Student: The target is Group-specific protein from Bacillaceae: MDEILKLEQKIQSIEKELRAVKQAVTEMKQLPKQVLSDEICVICYFTYSLLLPKAGGQKGIIAGNFVIRNMGSSPLENPYICLRVSPKEHMVLSAKLGDDIQYDRRLNPLVMEPWRYMNKEAENMVEEKGEFWLKPVHVSRIEPGQHLSFSNFQFQFSMSEAPTAYKVDGFFFCQQLPNGVRSLNHIVVHA

The starting minibinder is: MIVEFDNLDLSEEEMDFLIRVIAYVQDEYARAEGRLLPDGRIKLRLWHRETGEPVEKTYSREDFQ

A model of the two together, with the target as the first chain:
């Protein structure tokens, strides 16, 4: 199969998916105020890019963002997320995580919210289930009409000879939604 | 966006820079090809989402200070 055609098909698939998510978000923002006055209403979704090596490379990278938007009339308290990857053995999260980063949005409003693993058990869940349980460091609630993003994360995946589908699913949780909300889209890479 | 890059064995600082460049251009462009230049800049050929027209751009870290 022509490598140019194969790449073009991947581009079209990603663009179609991202366009559908963008349209759904736009439509929800334009809903009548009566509908948007639902007490609890949240959406979450991925936007992402694929970074592929030119010929001979063995690893690709998903560079993405996970965005949560509070579409309801009540705050969403104590937010956290789960990113679930498969196959877990071949996907490595690279993101700037931690409590040590000096963070002051008042001095630099372009500084993104730092995130961390929820606890030490969450780090074990990565190896056991391919699950990344994360919470924002400074944000304790998402006000109505506001959003929160886990930005600029990276998943490295292998460019192996055997066909492999790499997948990232996303879920959002908070005090008001302990059972969670699944993201509108997921990330799938056929490598 | 899909980006083909000559070498993805980058330092943490180089990868962070590349990710920031991608975040900056991804809303306008659907595809890129590029490489890290010896002086630390990133050179990209970018294809516009709506027109498909290519353009070449070079980015430095100073563009994102």
């Amino acid at each position: 199969m022509d490598e140019i055609l194969k790449l073009e098909q991947k581009i079209q698939s990603i663009e179609k998916e991202l366009r559908a998510v963008k349209q759904a978000v736009t439509e929800m923002k334009q809903l009548p105020k009566q509908v948007l006055s639902d007490e609890i209403c949240v959406i979450c979704y991925f936007t992402y890019s694929l970074l592929l090596p030119k010929a001979g490379g063995q690893k690709g990278i998903i560079a993405g963002n996970f965005v949560i938007r509070n579409m309801g009339s009540s705050p969403l308290e104590n937010p956290y997320i789960c990113l679930r990857v498969s196959p877990k053995e071949h996907m490595v999260l690279s993101a700037k995580l931690g409590d040590d980063i000096q963070y002051d949005r008042r001095l630099n409003p372009l500084v993104m919210e730092p995130w961390r693993y929820m606890n030490k058990e969450a780090e074990n869940m990565v190896e056991e289930k391919g699950e990344f349980w994360l919470k924002p460091v400074h944000v304790s609630r998402i006000e109505p009409g506001q959003h929160l993003s886990f930005s600029n994360f990276q998943f490295q995946f292998s460019m192996s000879e055997a066909p492999t589908a790499y997948k990232v699913d996303g879920f959002f949780f908070c005090q008001q939604l302990p059972n969670g909300v699944r993201s509108l889209n997921h990330i799938v890479v056929h490598a | 966006m899909i980006v083909e890059f000559d070498n993805l064995d980058l330092s943490e600082e180089e990868m962070d820079f590349l990710i920031r460049v991608i975040a900056y251009v991804q809303d306008e462009y659907a595809r890129a090809e590029g490489r890290l230049l010896p002086d630390g800049r990133i050179k990209l050929r970018l294809w516009h989402r709506e027109t498909g027209e290519p353009v070449e751009k070079t980015y430095s870290r100073e563009d994102f200070q």

Tutor: All structures and effects here are computed, and none has been confirmed by experiment.

Student: What does Q26E do to the binder?

Tutor: Predicted affinity increases, making this mutant the reference. Both glutamine and glutamate hydrogen-bond to target S49 from the binder's first helix. A charged acceptor may strengthen that bond, but the contacts alone don't explain the gain, especially as packing against target N152 and E15 is lost.

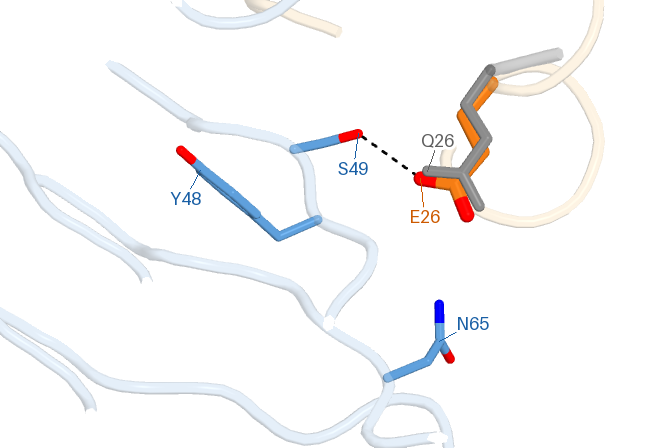
Q26E near target Y48, S49 and N65, with the old side chain gray, the new one orange and target residues blue. Each close-up shows one of several predicted models, with close polar atoms joined by dashes; the text counts only contacts that most of the models share.

Student: What about M15Y, in the same helix?

Tutor: The modelled interface deteriorates sharply. Methionine rests against target I61. Tyrosine touches I61 and also Q154, but the binder shifts, suggesting that the rigid ring doesn't fit the original arrangement.

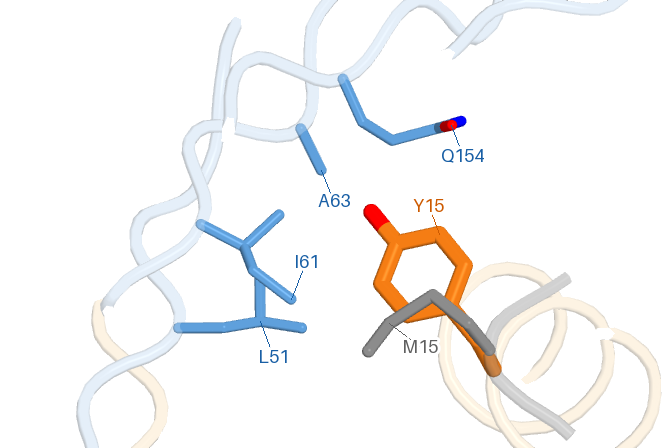
M15Y with target L51, I61, A63 and Q154.

Student: And L8R?

Tutor: It is predicted to impair binding severely. This loop leucine nestles against target L51, L52 and P53, whereas arginine finds no lasting contact. A charged side chain probably suits that nonpolar patch poorly.

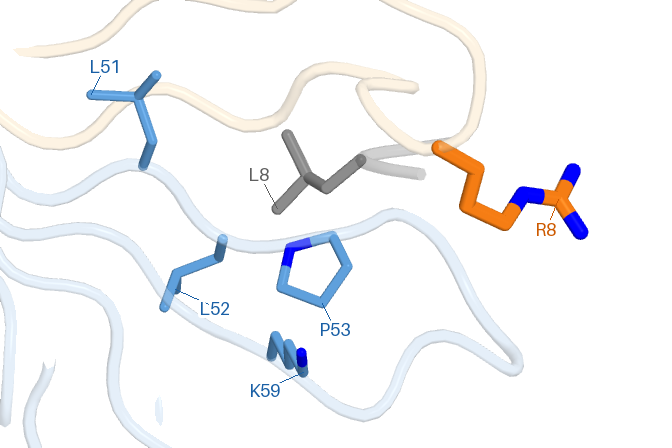
L8R with target L51, L52, P53 and K59.

Student: How does L8P+E26Q+A30S fare?

Tutor: By the model, it is far less likely to bind. Proline gives up the leucine's packing, Q26 keeps the bond to target S49, and S30 sits more closely against target E15. Losing leucine is a plausible cause, though the substitutions aren't separated here.

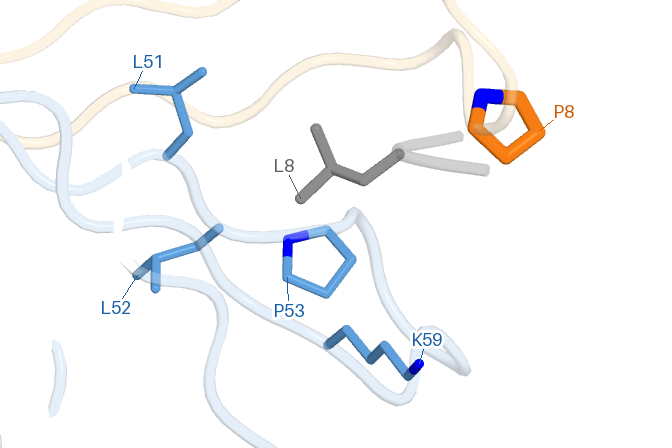
L8P with target L51, L52, P53 and K59.

Student: What happens with M1Y?

Tutor: Predicted affinity decreases steeply. M1 begins the binder's first strand and forms a backbone hydrogen bond with target L50. With tyrosine, the model cannot place the binder reliably. Tyrosine could make the same backbone bond, so its bulk may be responsible.

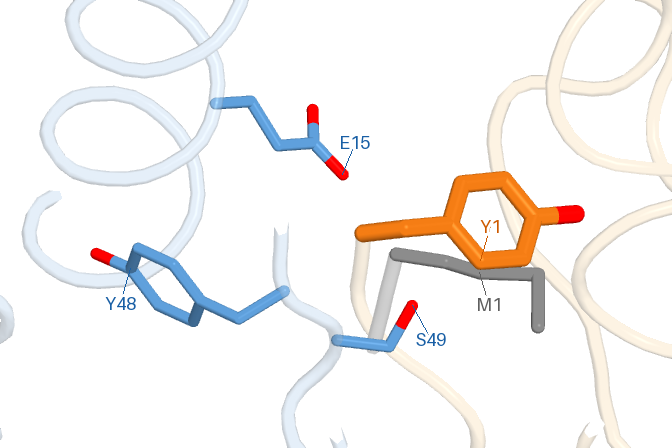
M1Y with target E15, Y48 and S49.

Student: And I19Y, in the first helix?

Tutor: The modelled interface improves, and this becomes the reference, with E26 retained. Isoleucine lies against target Q154, while tyrosine also reaches L51 and I61. The ring seems to cover more nonpolar surface, although binder M15 loosens its contact with I61.

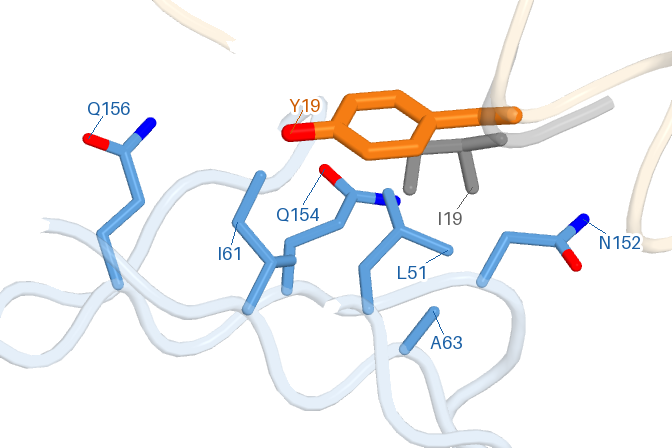
I19Y with target L51, I61, A63, N152, Q154 and Q156.

Student: What comes of I2L+D9N+L18E?

Tutor: This mutant is much less likely to bind, by the model, and its placement is uncertain. In the reference, binder I2 contacts target L7, K10, I11, I14 and L50, D9 grazes target K59, and L18 leans on target L51. Putting glutamate beside that leucine could be costly, but no single substitution can be blamed.

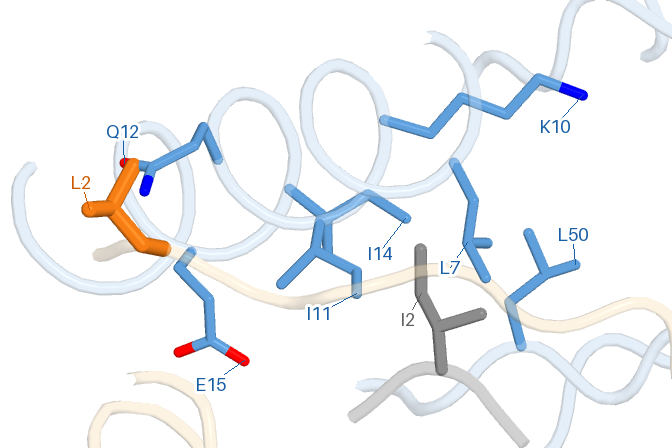
I2L overlaid on the reference pose, with target L7, K10, I11, I14 and L50.

Student: Does Y24H change anything?

Tutor: Predicted affinity is essentially unchanged, so the reference stays. Neither side chain at this helix position keeps a contact with the target.

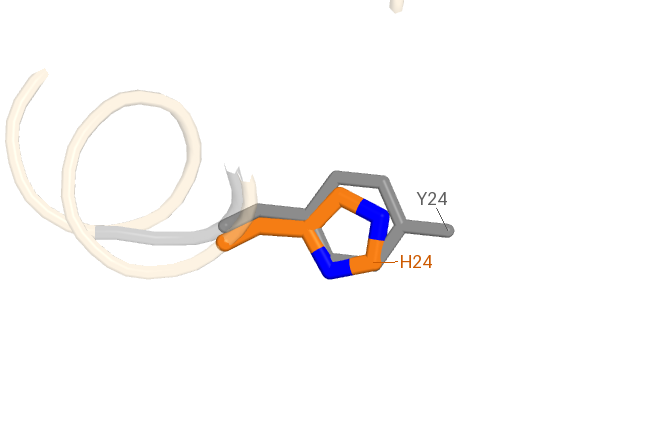
Y24H, with no target residue near enough to draw.

Student: And D6P+L8P+E26Q?

Tutor: The modelled interface deteriorates badly, leaving no dependable pose. In the reference, binder D6 forms a salt bridge with target K54, L8 adds a backbone bond to target K59 to its packing, and E26 bonds to target S49. The prolines might distort the loop, but the mutant also reverses the helpful Q26E.

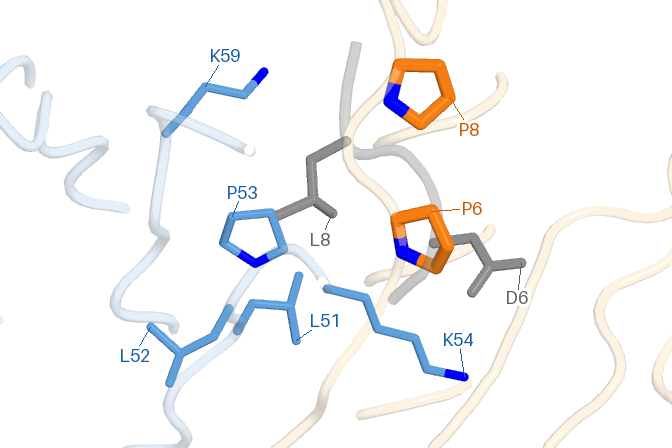
D6P and L8P overlaid on the reference pose, with target L51, L52, P53, K54 and K59.

Student: How about L8M?

Tutor: Predicted affinity decreases, though less drastically than with arginine. Methionine keeps target L51 and P53 and reaches I61, but loses L52 and the backbone bond to K59. Binder Y19 also slips off L51. Leucine's shape apparently matters as well as its hydrophobicity.

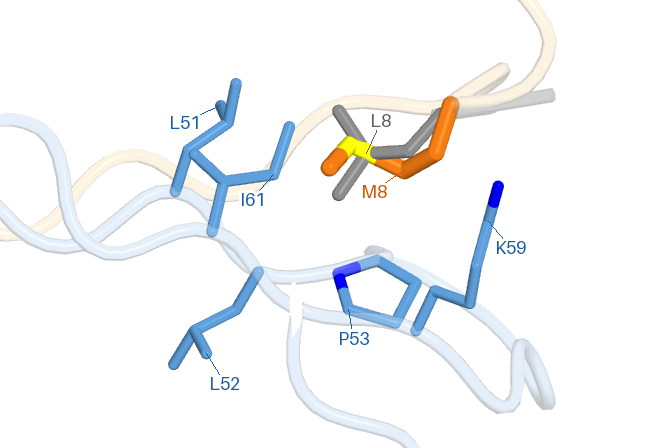
L8M with target L51, L52, P53, K59 and I61.

Student: What does M15L+I22V+Y24H do?

Tutor: It is predicted to improve binding, and all these helix substitutions enter the reference. Position 15 trades light contact with target L51 and I61 for light contact with K59, I61 and Q156. V22 only brushes target S49 and L51, where isoleucine sat firmly on L51, and H24 just reaches target Q12. Such faint contacts don't explain the gain. Y24H was neutral alone, but credit can't be assigned.

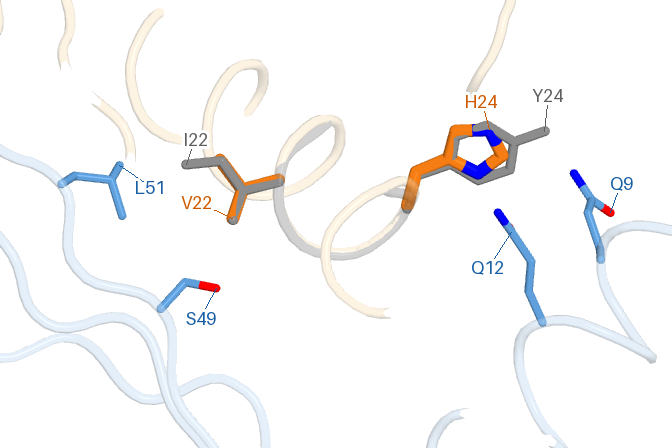
I22V and Y24H near target Q9, Q12, S49 and L51, with the previous binder overlaid on the new pose.

Student: And V3R+L8F+E33N?

Tutor: Predicted affinity decreases greatly, and no trustworthy arrangement emerges. In the reference, binder V3 pairs its backbone with target L50 and L52 and rests on L51, L8 covers the adjoining patch, and E33 skims target K54. Charge at 3 or bulk at 8 could disrupt the fit, but their effects are entangled.

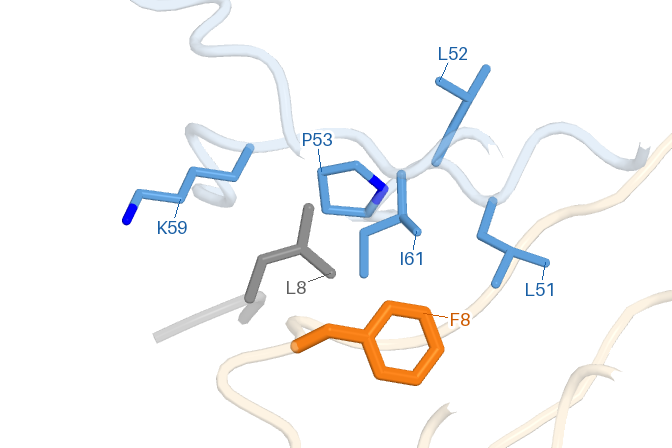
L8F with target L51, L52, P53, K59 and I61.

Student: What about E33D, in the second strand?

Tutor: The modelled interface is about as good as before, so the reference keeps E33. Aspartate turns a glancing contact with target K54 into a salt bridge, while binder L8 loses its backbone bond to target K59. These may cancel out.

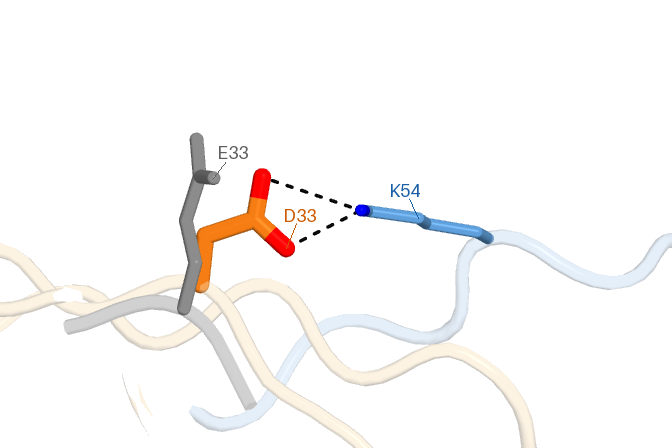
E33D with target K54.

Student: How does L15I fare?

Tutor: The model makes it far less likely to bind. Leucine lightly touches target K59, I61 and Q156, while isoleucine presses on I61 alone. Branching next to the backbone may suit this helix site poorly. As with tyrosine here, touching I61 isn't enough.

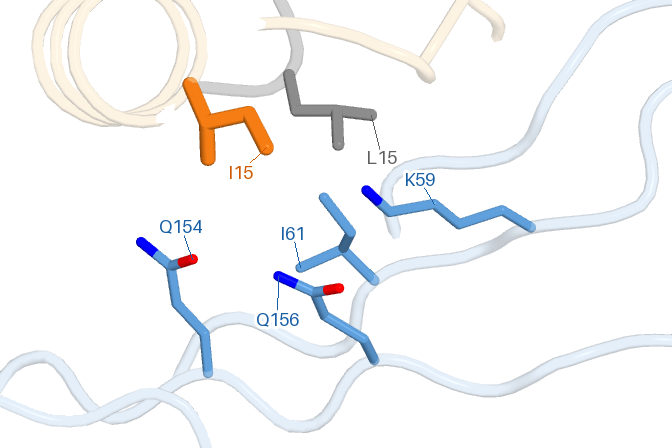
L15I with target K59, I61, Q154 and Q156.

Student: And H24L?

Tutor: It is predicted to impair binding greatly, with the binder's position left unresolved. Histidine's slight contact with target Q12 hardly accounts for that. Since tyrosine is also tolerated, the site may prefer a ring with a polar group.

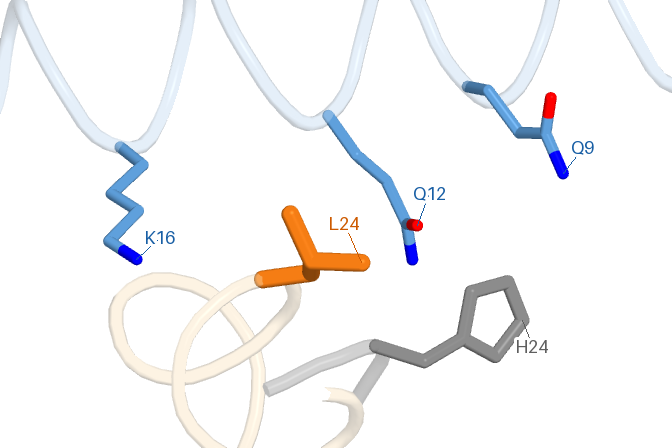
H24L overlaid on the reference pose, with target Q9, Q12 and K16.

Student: What happens with L18M+V22K+R49K?

Tutor: The modelled interface deteriorates severely, and the model settles on no convincing complex. In the reference, binder L18 and V22 lie by target L51, and binder R49 is near the like-charged target R19. K49 keeps that charge, and K22 brings a new one toward a nonpolar surface, a possible but unisolated cause.

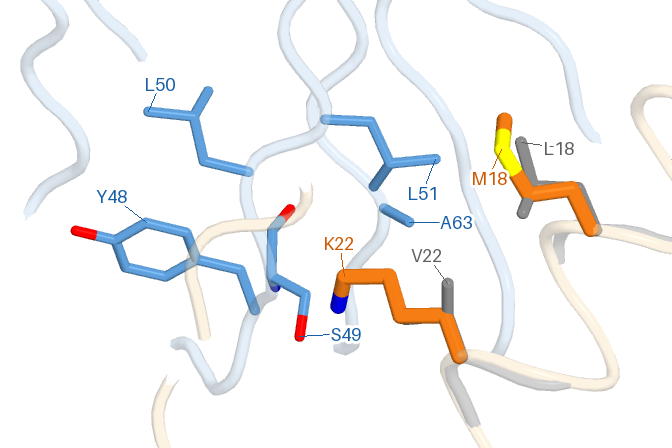
L18M and V22K overlaid on the reference pose, with target Y48, S49, L50, L51 and A63.

Student: Which design is best overall?

Tutor: The one carrying M15L+I19Y+I22V+Y24H+Q26E. Its interface is modelled with confidence, and its predicted affinity is far above that of the start.

Its sequence is: MIVEFDNLDLSEEELDFLYRVVAHVEDEYARAEGRLLPDGRIKLRLWHRETGEPVEKTYSREDFQ

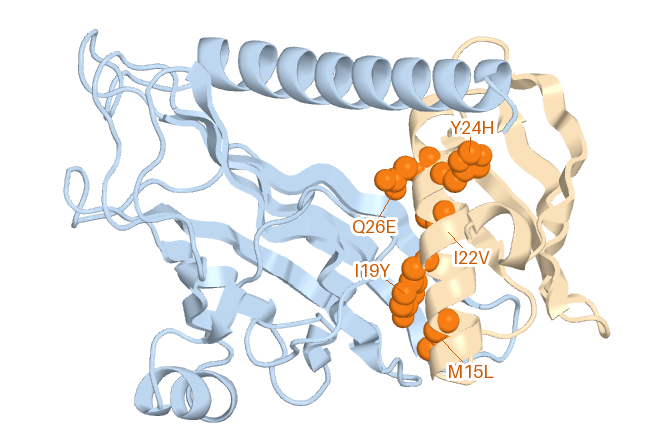
The final complex, with the target pale blue, the binder pale orange and side chains that differ from the start as orange spheres.

Student: So what does this target want from a binder?

Tutor: The predictions favor a strand whose backbone, at binder M1, V3 and F5, pairs with target L50, L52 and K54. Around target L51 they favor nonpolar packing from binder V3, L8 and L18, with leucine the best residue tried at 8, and a tyrosine at 19 that extends to target I61 and Q154.

Acidic residues meet the target's positive charges in the final model: binder D6 pairs with K54, D27 with R19, and E26 with K16 while also bonding to S49. The best design has leucine at 15, valine at 22 and histidine at 24, though their contacts are light.

The predictions argue against tyrosine at 1, arginine or methionine at 8, tyrosine or isoleucine at 15, and leucine at 24. Prolines in the loop at 6 and 8, and charges at 3, 18 or 22, also look risky, but that evidence comes only from combined substitutions.